Designing a minibinder against a thioesterase domain-containing protein

The binder covers a patch of a thioesterase domain-containing protein from Pseudomonadota where a loop near the N-terminus, a short strand and one face of a helix come together. All structures and binding outcomes here are computed rather than measured.

Target sequence: MSDIPSGFTPHARKSPVTDPWQPLYARTDQGVYELGFMLDTCHCNGRGLLHGGVIAALADNAMGLSLGMARLSRGEAKEGRPQAVSGIVTTSLHVDYVDIAQIGQWISIVPRVVTASRRTGLIDALIYADDTLIARANATFKVLISET

Starting binder, 74 residues: SRSNMTPEETAALAAEMKKLLRKAKAAKAKVKPGSAKSKEFAEIASQLRQYLLDPAEFYDEYQKVKKRYKKAVQ

Computed backbone of the complex, before any changes:
């Protein structure tokens, strides 16, 4: 089944690390940047299996974007203090690989922001091939803020 | 994308995007859940959330989603 699930639109953000794995898709909600793609040969090792490093890189990306999105959704207006985020940097990444995926399956990376503070965040994610859980991840991030 | 936007122009663009996001969420709330229009407004909101992460980068994409919203409210 090659159909893109409902609600996904092209992942518009370009990046040298993710561009080789396009086409990528996104489905966003408050604090969630879900990243999805149709598994193809460019994501696989030499045996045609989804490469664990691809999962790690894309999960890291989706979790970091989810932290950025959660910060937008919460707003900082209550404090009256302007904040200019110059970057979000991964400080730890852990992935448990629990099943395999086949070319032609839809891979979805579903982040959840666990905690978010001014300068740090903890995000986890569940990764599926169609309806099968294939991995889980968690990451911590440092938020780089430019003072005004 | 408009890589040469000033900080002031970028802030104004972000404010436009936030206003349209609020409109899309309000429009979704006024239509039947699960309907084609509900899904369309949800996708528009999802796109705007992507663009708000870097407004200047997504200037051209934003122009397209504005047109998408205008058609959806007709």

The binder lays its second helix across this patch, while its third helix reaches the target's A12 and R13. Every swap is in the binder, and each mutant is built from and compared with the baseline, the best design so far.

We begin with E43→K/R49→K/R68→M. On the second helix, E43 rests on target G7 and T9, while R49 hydrogen-bonds to the T28 backbone and lies against T28, D29 and M69. R68, on the third, grazes T9. The mutant is expected to reduce affinity sharply. No reliable binding pose emerges, and the swaps cannot be judged separately.

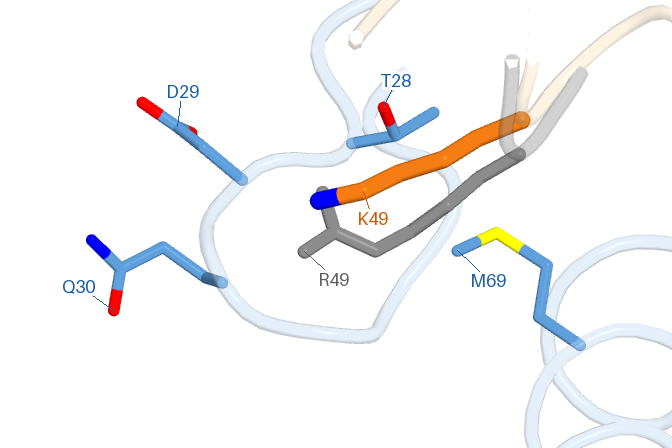
R49→K near target T28, D29 and M69, with the old side chain gray, the new one orange and target residues blue. These views use one predicted model apiece and draw its polar contacts as dashes; a bond that most other predictions lack is treated as absent in the text.

In R22→K/Q47→L/L53→V, first-helix R22 has no lasting contact, second-helix Q47 touches target T9, and L53 nestles against target Y33, G68, M69 and L72. Predicted affinity is greatly reduced, with no convincing complex. Valine may be too short for that hydrophobic patch, though the other swaps could contribute.

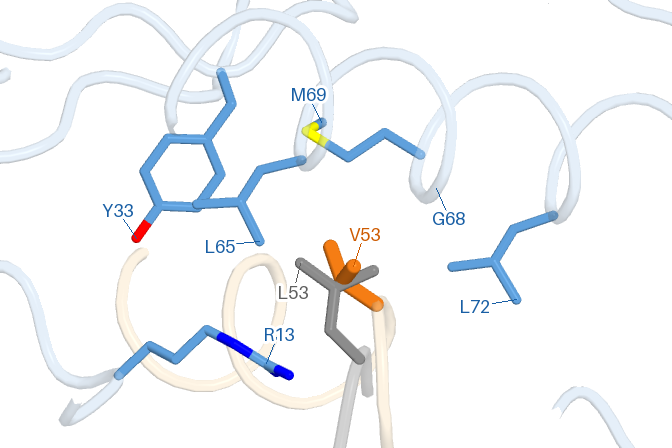
L53→V beside target Y33, G68, M69 and L72.

Q50→M/R68→I changes the peripheral R68 and a second-helix glutamine that hydrogen-bonds to target T9, Y33 and the backbone of P10 and A12. A large reduction in affinity is expected. The binder's placement becomes uncertain, plausibly because methionine cannot reproduce the amide's bonds.

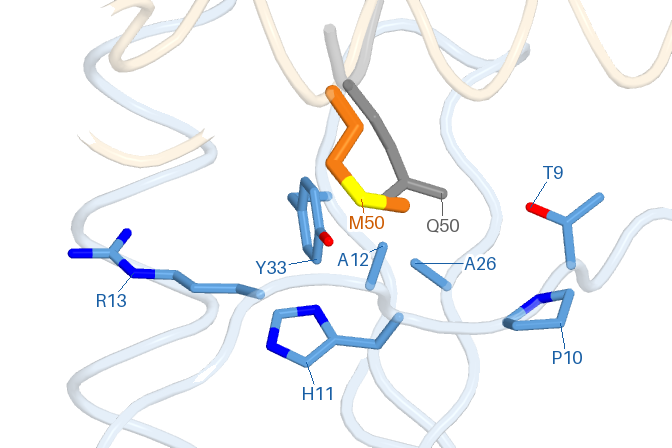
Q50→M among target T9, P10, A12 and Y33.

S46→H replaces a second-helix serine hydrogen-bonded to both the side chain and backbone of target T28. This alone is expected to reduce affinity severely. There is no trustworthy pose to inspect, but the ring may be too bulky so close to the strand.

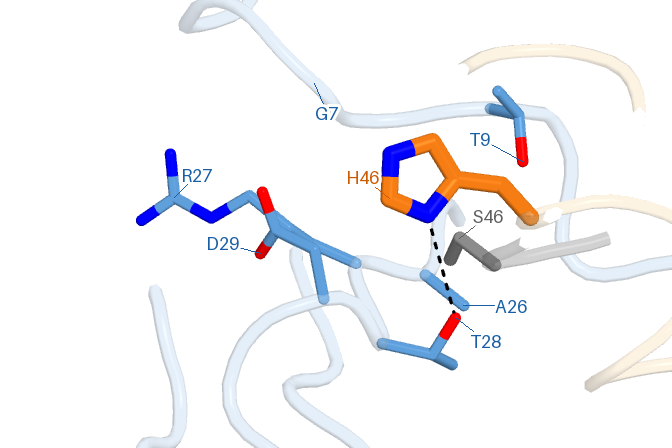
S46→H facing target A26, R27 and T28.

S46→N/L52→Q alters that same T28-bound serine, plus a second-helix leucine that brushes target L72. The pair is expected to enhance affinity and becomes the baseline. N46 hydrogen-bonds to target T9, T28 and the backbone of A26 and T28, while Q52 stays marginal. Binder D54 gains a salt bridge to target R13, although E43 leaves G7, Q47 loosens from T9, and R49 loses its bond to T28. The likely benefit is an amide that bridges the target's loop and strand.

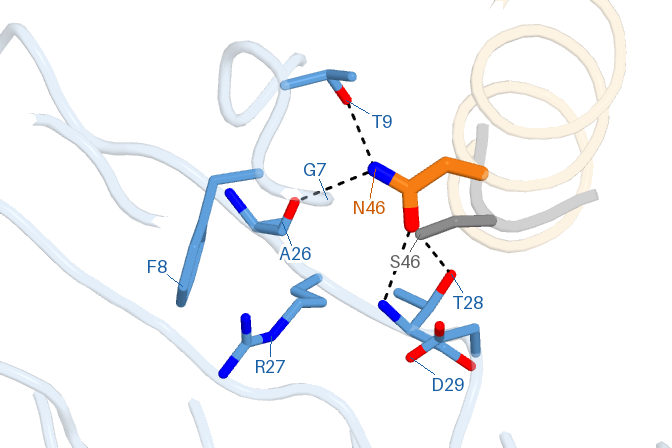
S46→N with target T9, A26 and T28.

E43→L puts a hydrophobic side chain where glutamate leans on target T9. Affinity is expected to be much reduced, and no dependable pose remains. That modest contact does not explain so large an effect.

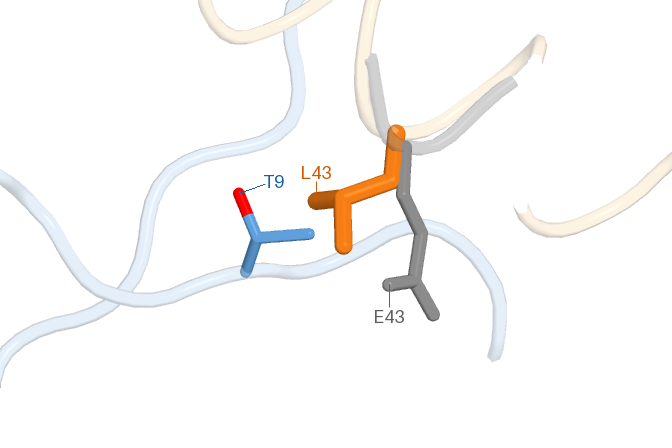
E43→L near target T9, overlaid on the earlier design's pose.

F58→L removes a third-helix ring that covers target A12 and R13. This swap is expected to enhance affinity, so it is carried forward. L58 keeps only A12, and binder R49 comes away from target D29. The contacts offer no clear reason for the gain.

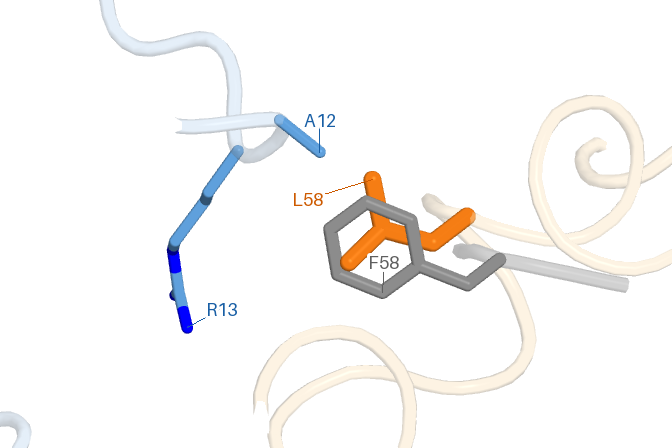
F58→L beside target A12 and R13.

Q50→S/E57→S shortens the glutamine tied to the target's loop and Y33, along with a third-helix glutamate that skims R13. The prediction is reduced affinity. S50 holds Y33 but gives up T9, P10, A12 and A26, and S57 has no persistent partner. Elsewhere, binder N46 adds a backbone bond to T28 and R49 meets M69, while Y51 leaves A12. Serine probably cannot reach the loop.

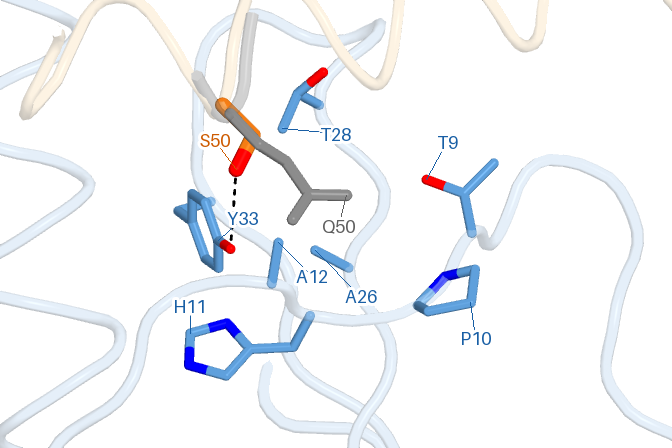
Q50→S among target T9, P10, A12 and Y33.

With R49→Q/D54→A/E61→H, the affected contacts are R49 against target T28, the salt bridge from D54 in the binder's loop to R13, and third-helix E61's faint touch on A12. Together the swaps are expected to reduce affinity steeply. No clear pose results. Alanine cannot form the salt bridge, which is one possible cause.

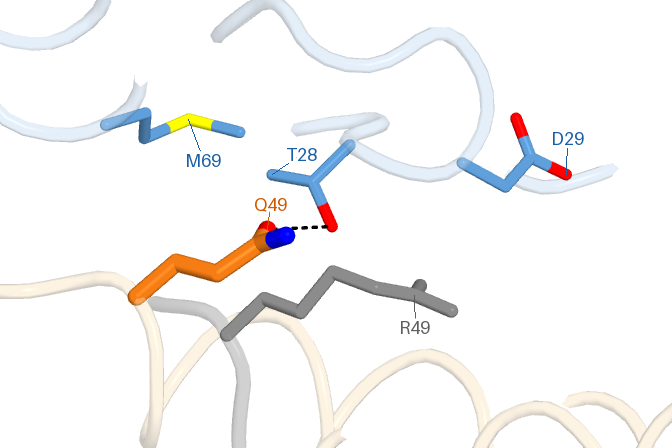
R49→Q near target T28, D29 and M69.

Q50→F/L58→I exchanges the hydrogen-bonding glutamine and the leucine lying on target A12. Expected affinity is heavily reduced, and the binder finds no settled position. I suspect the phenyl ring, which offers the loop's backbone no polar partner, but isoleucine may also matter.

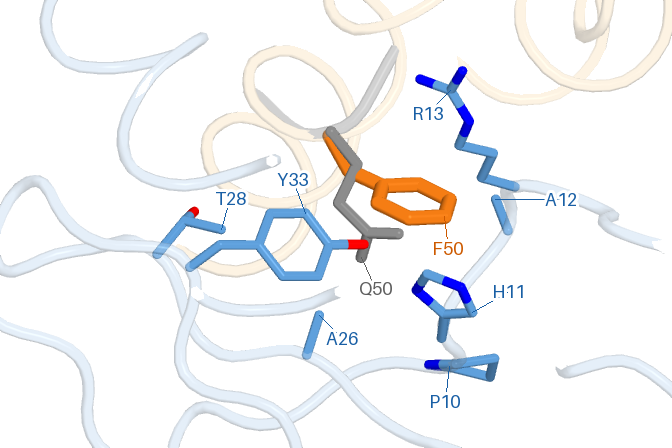
Q50→F near target P10, A12 and Y33, overlaid on the earlier design's pose.

R2→E/L53→V/E57→Y involves R2, free of steady contact near the binder's N-terminus, L53, now seated on target Y33, L65, G68 and M69, and E57 at the edge of R13. It is expected to reduce affinity substantially. Y57 settles against R13, but V53 retains only L65, suggesting an underfilled hydrophobic patch.

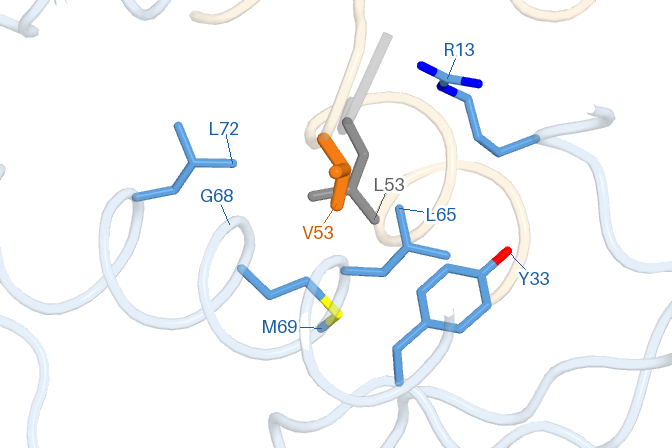
L53→V with target Y33, L65, G68 and M69.

In Q47→M/Q52→V/L53→F, the glutamines scarcely reach target T9 and L72, respectively, while L53 occupies the hydrophobic patch. Here affinity is predicted to be greatly reduced. Yet M47 lies on T9, V52 lies on L72, and F53 keeps leucine's partners. The contacts do not account for the loss, though the ring might fit awkwardly.

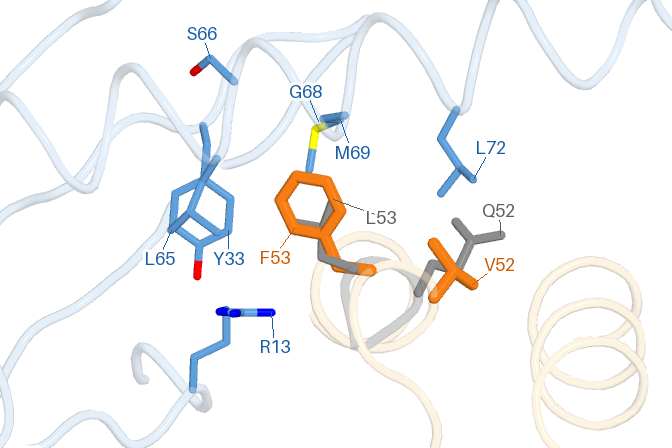
L53→F and Q52→V near target Y33, L65, M69 and L72.

E43→D/Q50→K/L53→M runs along the second helix, through its contacts with target T9, the loop backbone and the hydrophobic patch. The combination is expected to reduce affinity drastically and yields no credible pose. Lysine's inability to accept hydrogen bonds as glutamine does may be part of the reason.

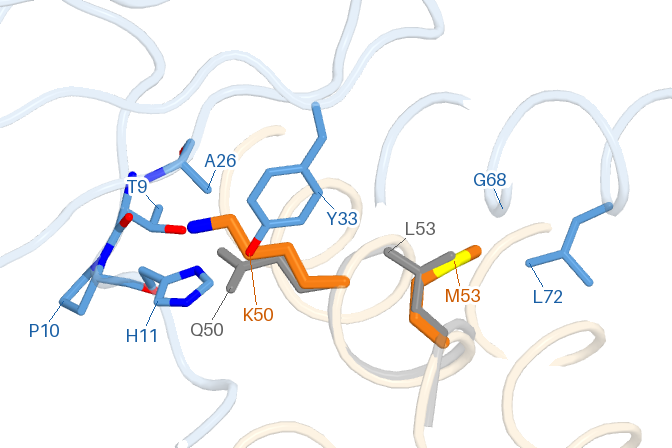
Q50→K and L53→M near target P10, Y33 and G68, overlaid on the earlier design's pose.

E43→F/E57→Y/E61→V replaces glutamates that respectively rest on target T9, brush R13 and brush A12. A much reduced affinity is expected. With the pose unresolved, I can only note that leucine at 43 also fared badly, so a hydrophobic residue there may be unwelcome.

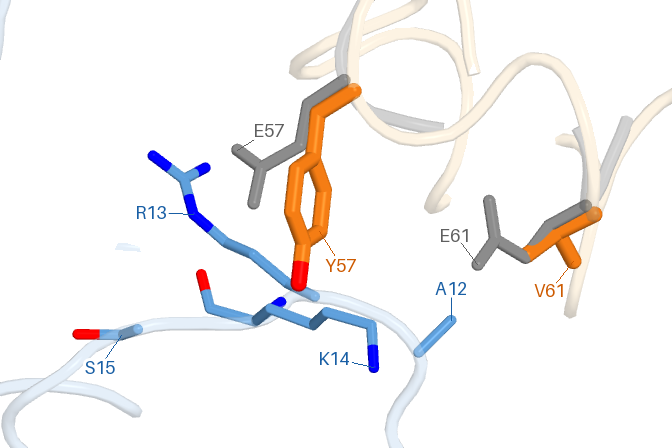
E57→Y and E61→V near target A12, R13 and K14, overlaid on the earlier design's pose.

R2→P/L53→V pairs the unengaged arginine with the leucine on the target's hydrophobic patch. This mutant is expected to reduce affinity strongly. V53 reaches L65 and M69 but misses Y33 and G68. Binder N46 adds a backbone bond to T28, while Q50 loses its bond to T9 and Y51 leaves A12. Since position 2 still makes no steady contact, valine is the likelier cause.

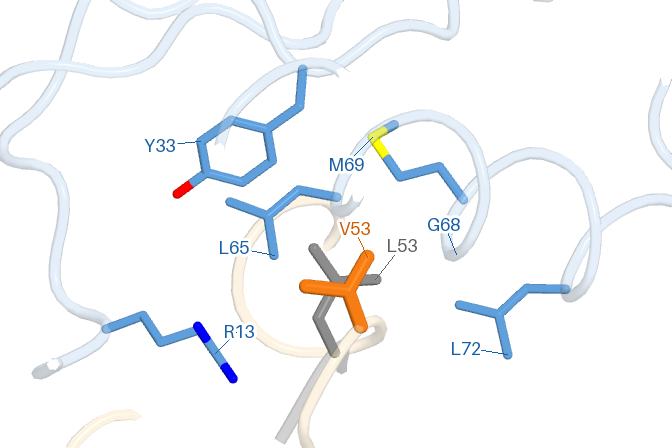
L53→V facing target Y33, L65, G68 and M69.

L53→V/E57→Y/L58→F changes that leucine together with the residues skimming target R13 and touching A12. The computed effect is a large reduction in affinity. Y57 lies along R13 and hydrogen-bonds to the K14 backbone, and F58 covers A12 and R13. Binder K18 also gains a salt bridge to target E76, and R49 regains D29. V53, however, keeps only M69, which seems to outweigh these additions.

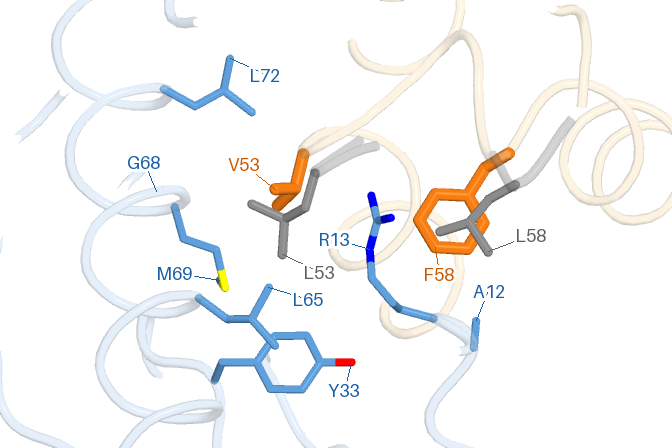
L53→V and L58→F with target A12, R13, Y33 and M69.

Q52→L/E57→Y/L58→F makes the same swaps opposite target R13 and A12, and replaces the glutamine grazing L72. It is expected to enhance affinity and becomes the baseline. Y57 again engages R13 and the K14 backbone, F58 spans A12 and R13, and L52 remains peripheral. Binder R49 regains D29, while N46, Q50 and Y51 lose packing against T9, A26 and A12, respectively. The aromatic rings probably help by cradling the target's arginine, provided L53 stays in place.

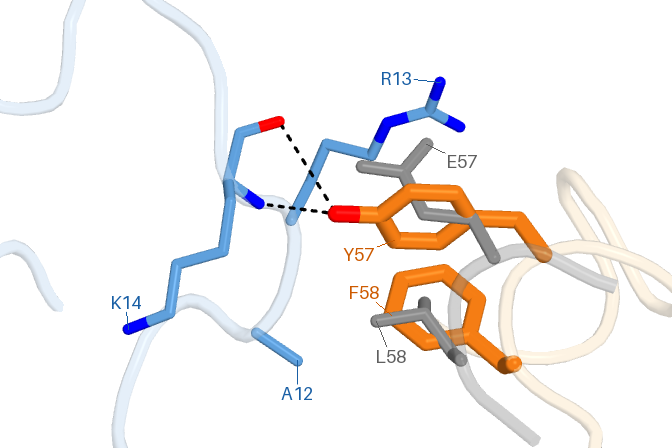
L58→F and E57→Y beside target A12, R13 and K14.

Q50→I removes the amide bonded to target Y33 and the backbone of P10 and A12. On its own, it is expected to reduce affinity dramatically. No reliable pose survives, supporting the idea that this site needs a polar side chain with glutamine's reach.

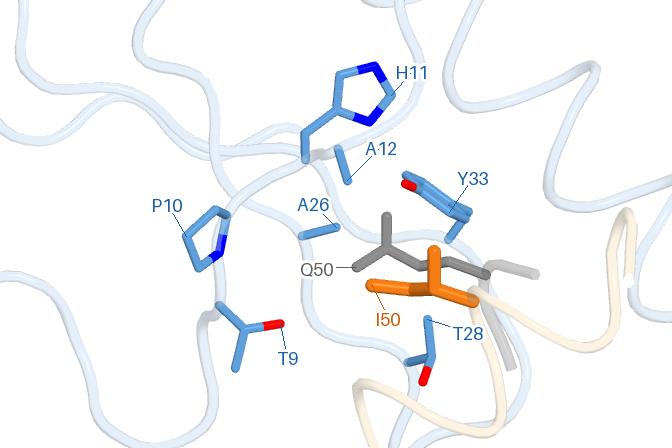
Q50→I among target P10, A12 and Y33.

The best design is therefore the one produced by Q52→L/E57→Y/L58→F. Positions 52 and 58 have reverted, so it differs from the start only by S46→N/E57→Y. Its interface is modelled with confidence, and its expected affinity is greatly enhanced over the start.

Final binder: SRSNMTPEETAALAAEMKKLLRKAKAAKAKVKPGSAKSKEFAEIANQLRQYLLDPAYFYDEYQKVKKRYKKAVQ

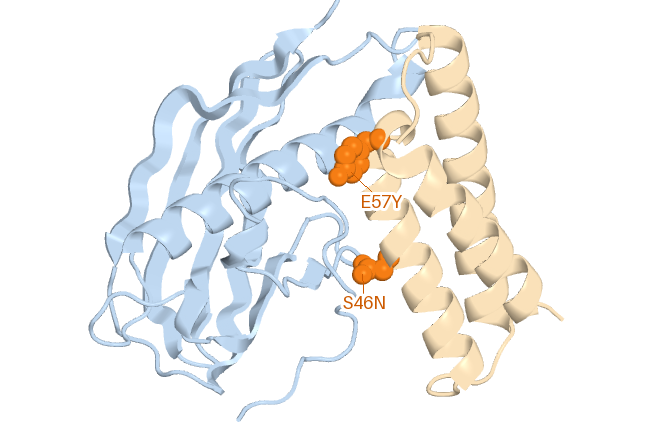
The final complex, with the target pale blue, the binder pale orange and side chains that differ from the start as orange spheres.

Against this target, the predictions favor a second helix that combines precise hydrogen bonding with a hydrophobic anchor. That means asparagine at 46 to link target T9, A26 and T28, glutamine at 50 to join Y33 to the loop backbone, and leucine at 53 against Y33, L65, G68 and M69. Around target R13, they favor an acidic D54 and aromatic Y57 and F58 together, although leucine at 58 does better in an earlier baseline. E43 and R49 are best retained, with weaker evidence for R49, which changes only alongside other residues. Binder K18 adds a modelled salt bridge to target E76.

The predictions argue most directly against histidine at 46, leucine at 43 and isoleucine at 50. Every other replacement tried for Q50 or L53 also comes with reduced predicted affinity, though always in combination, so the safest course is to preserve both the length and the chemistry of those side chains.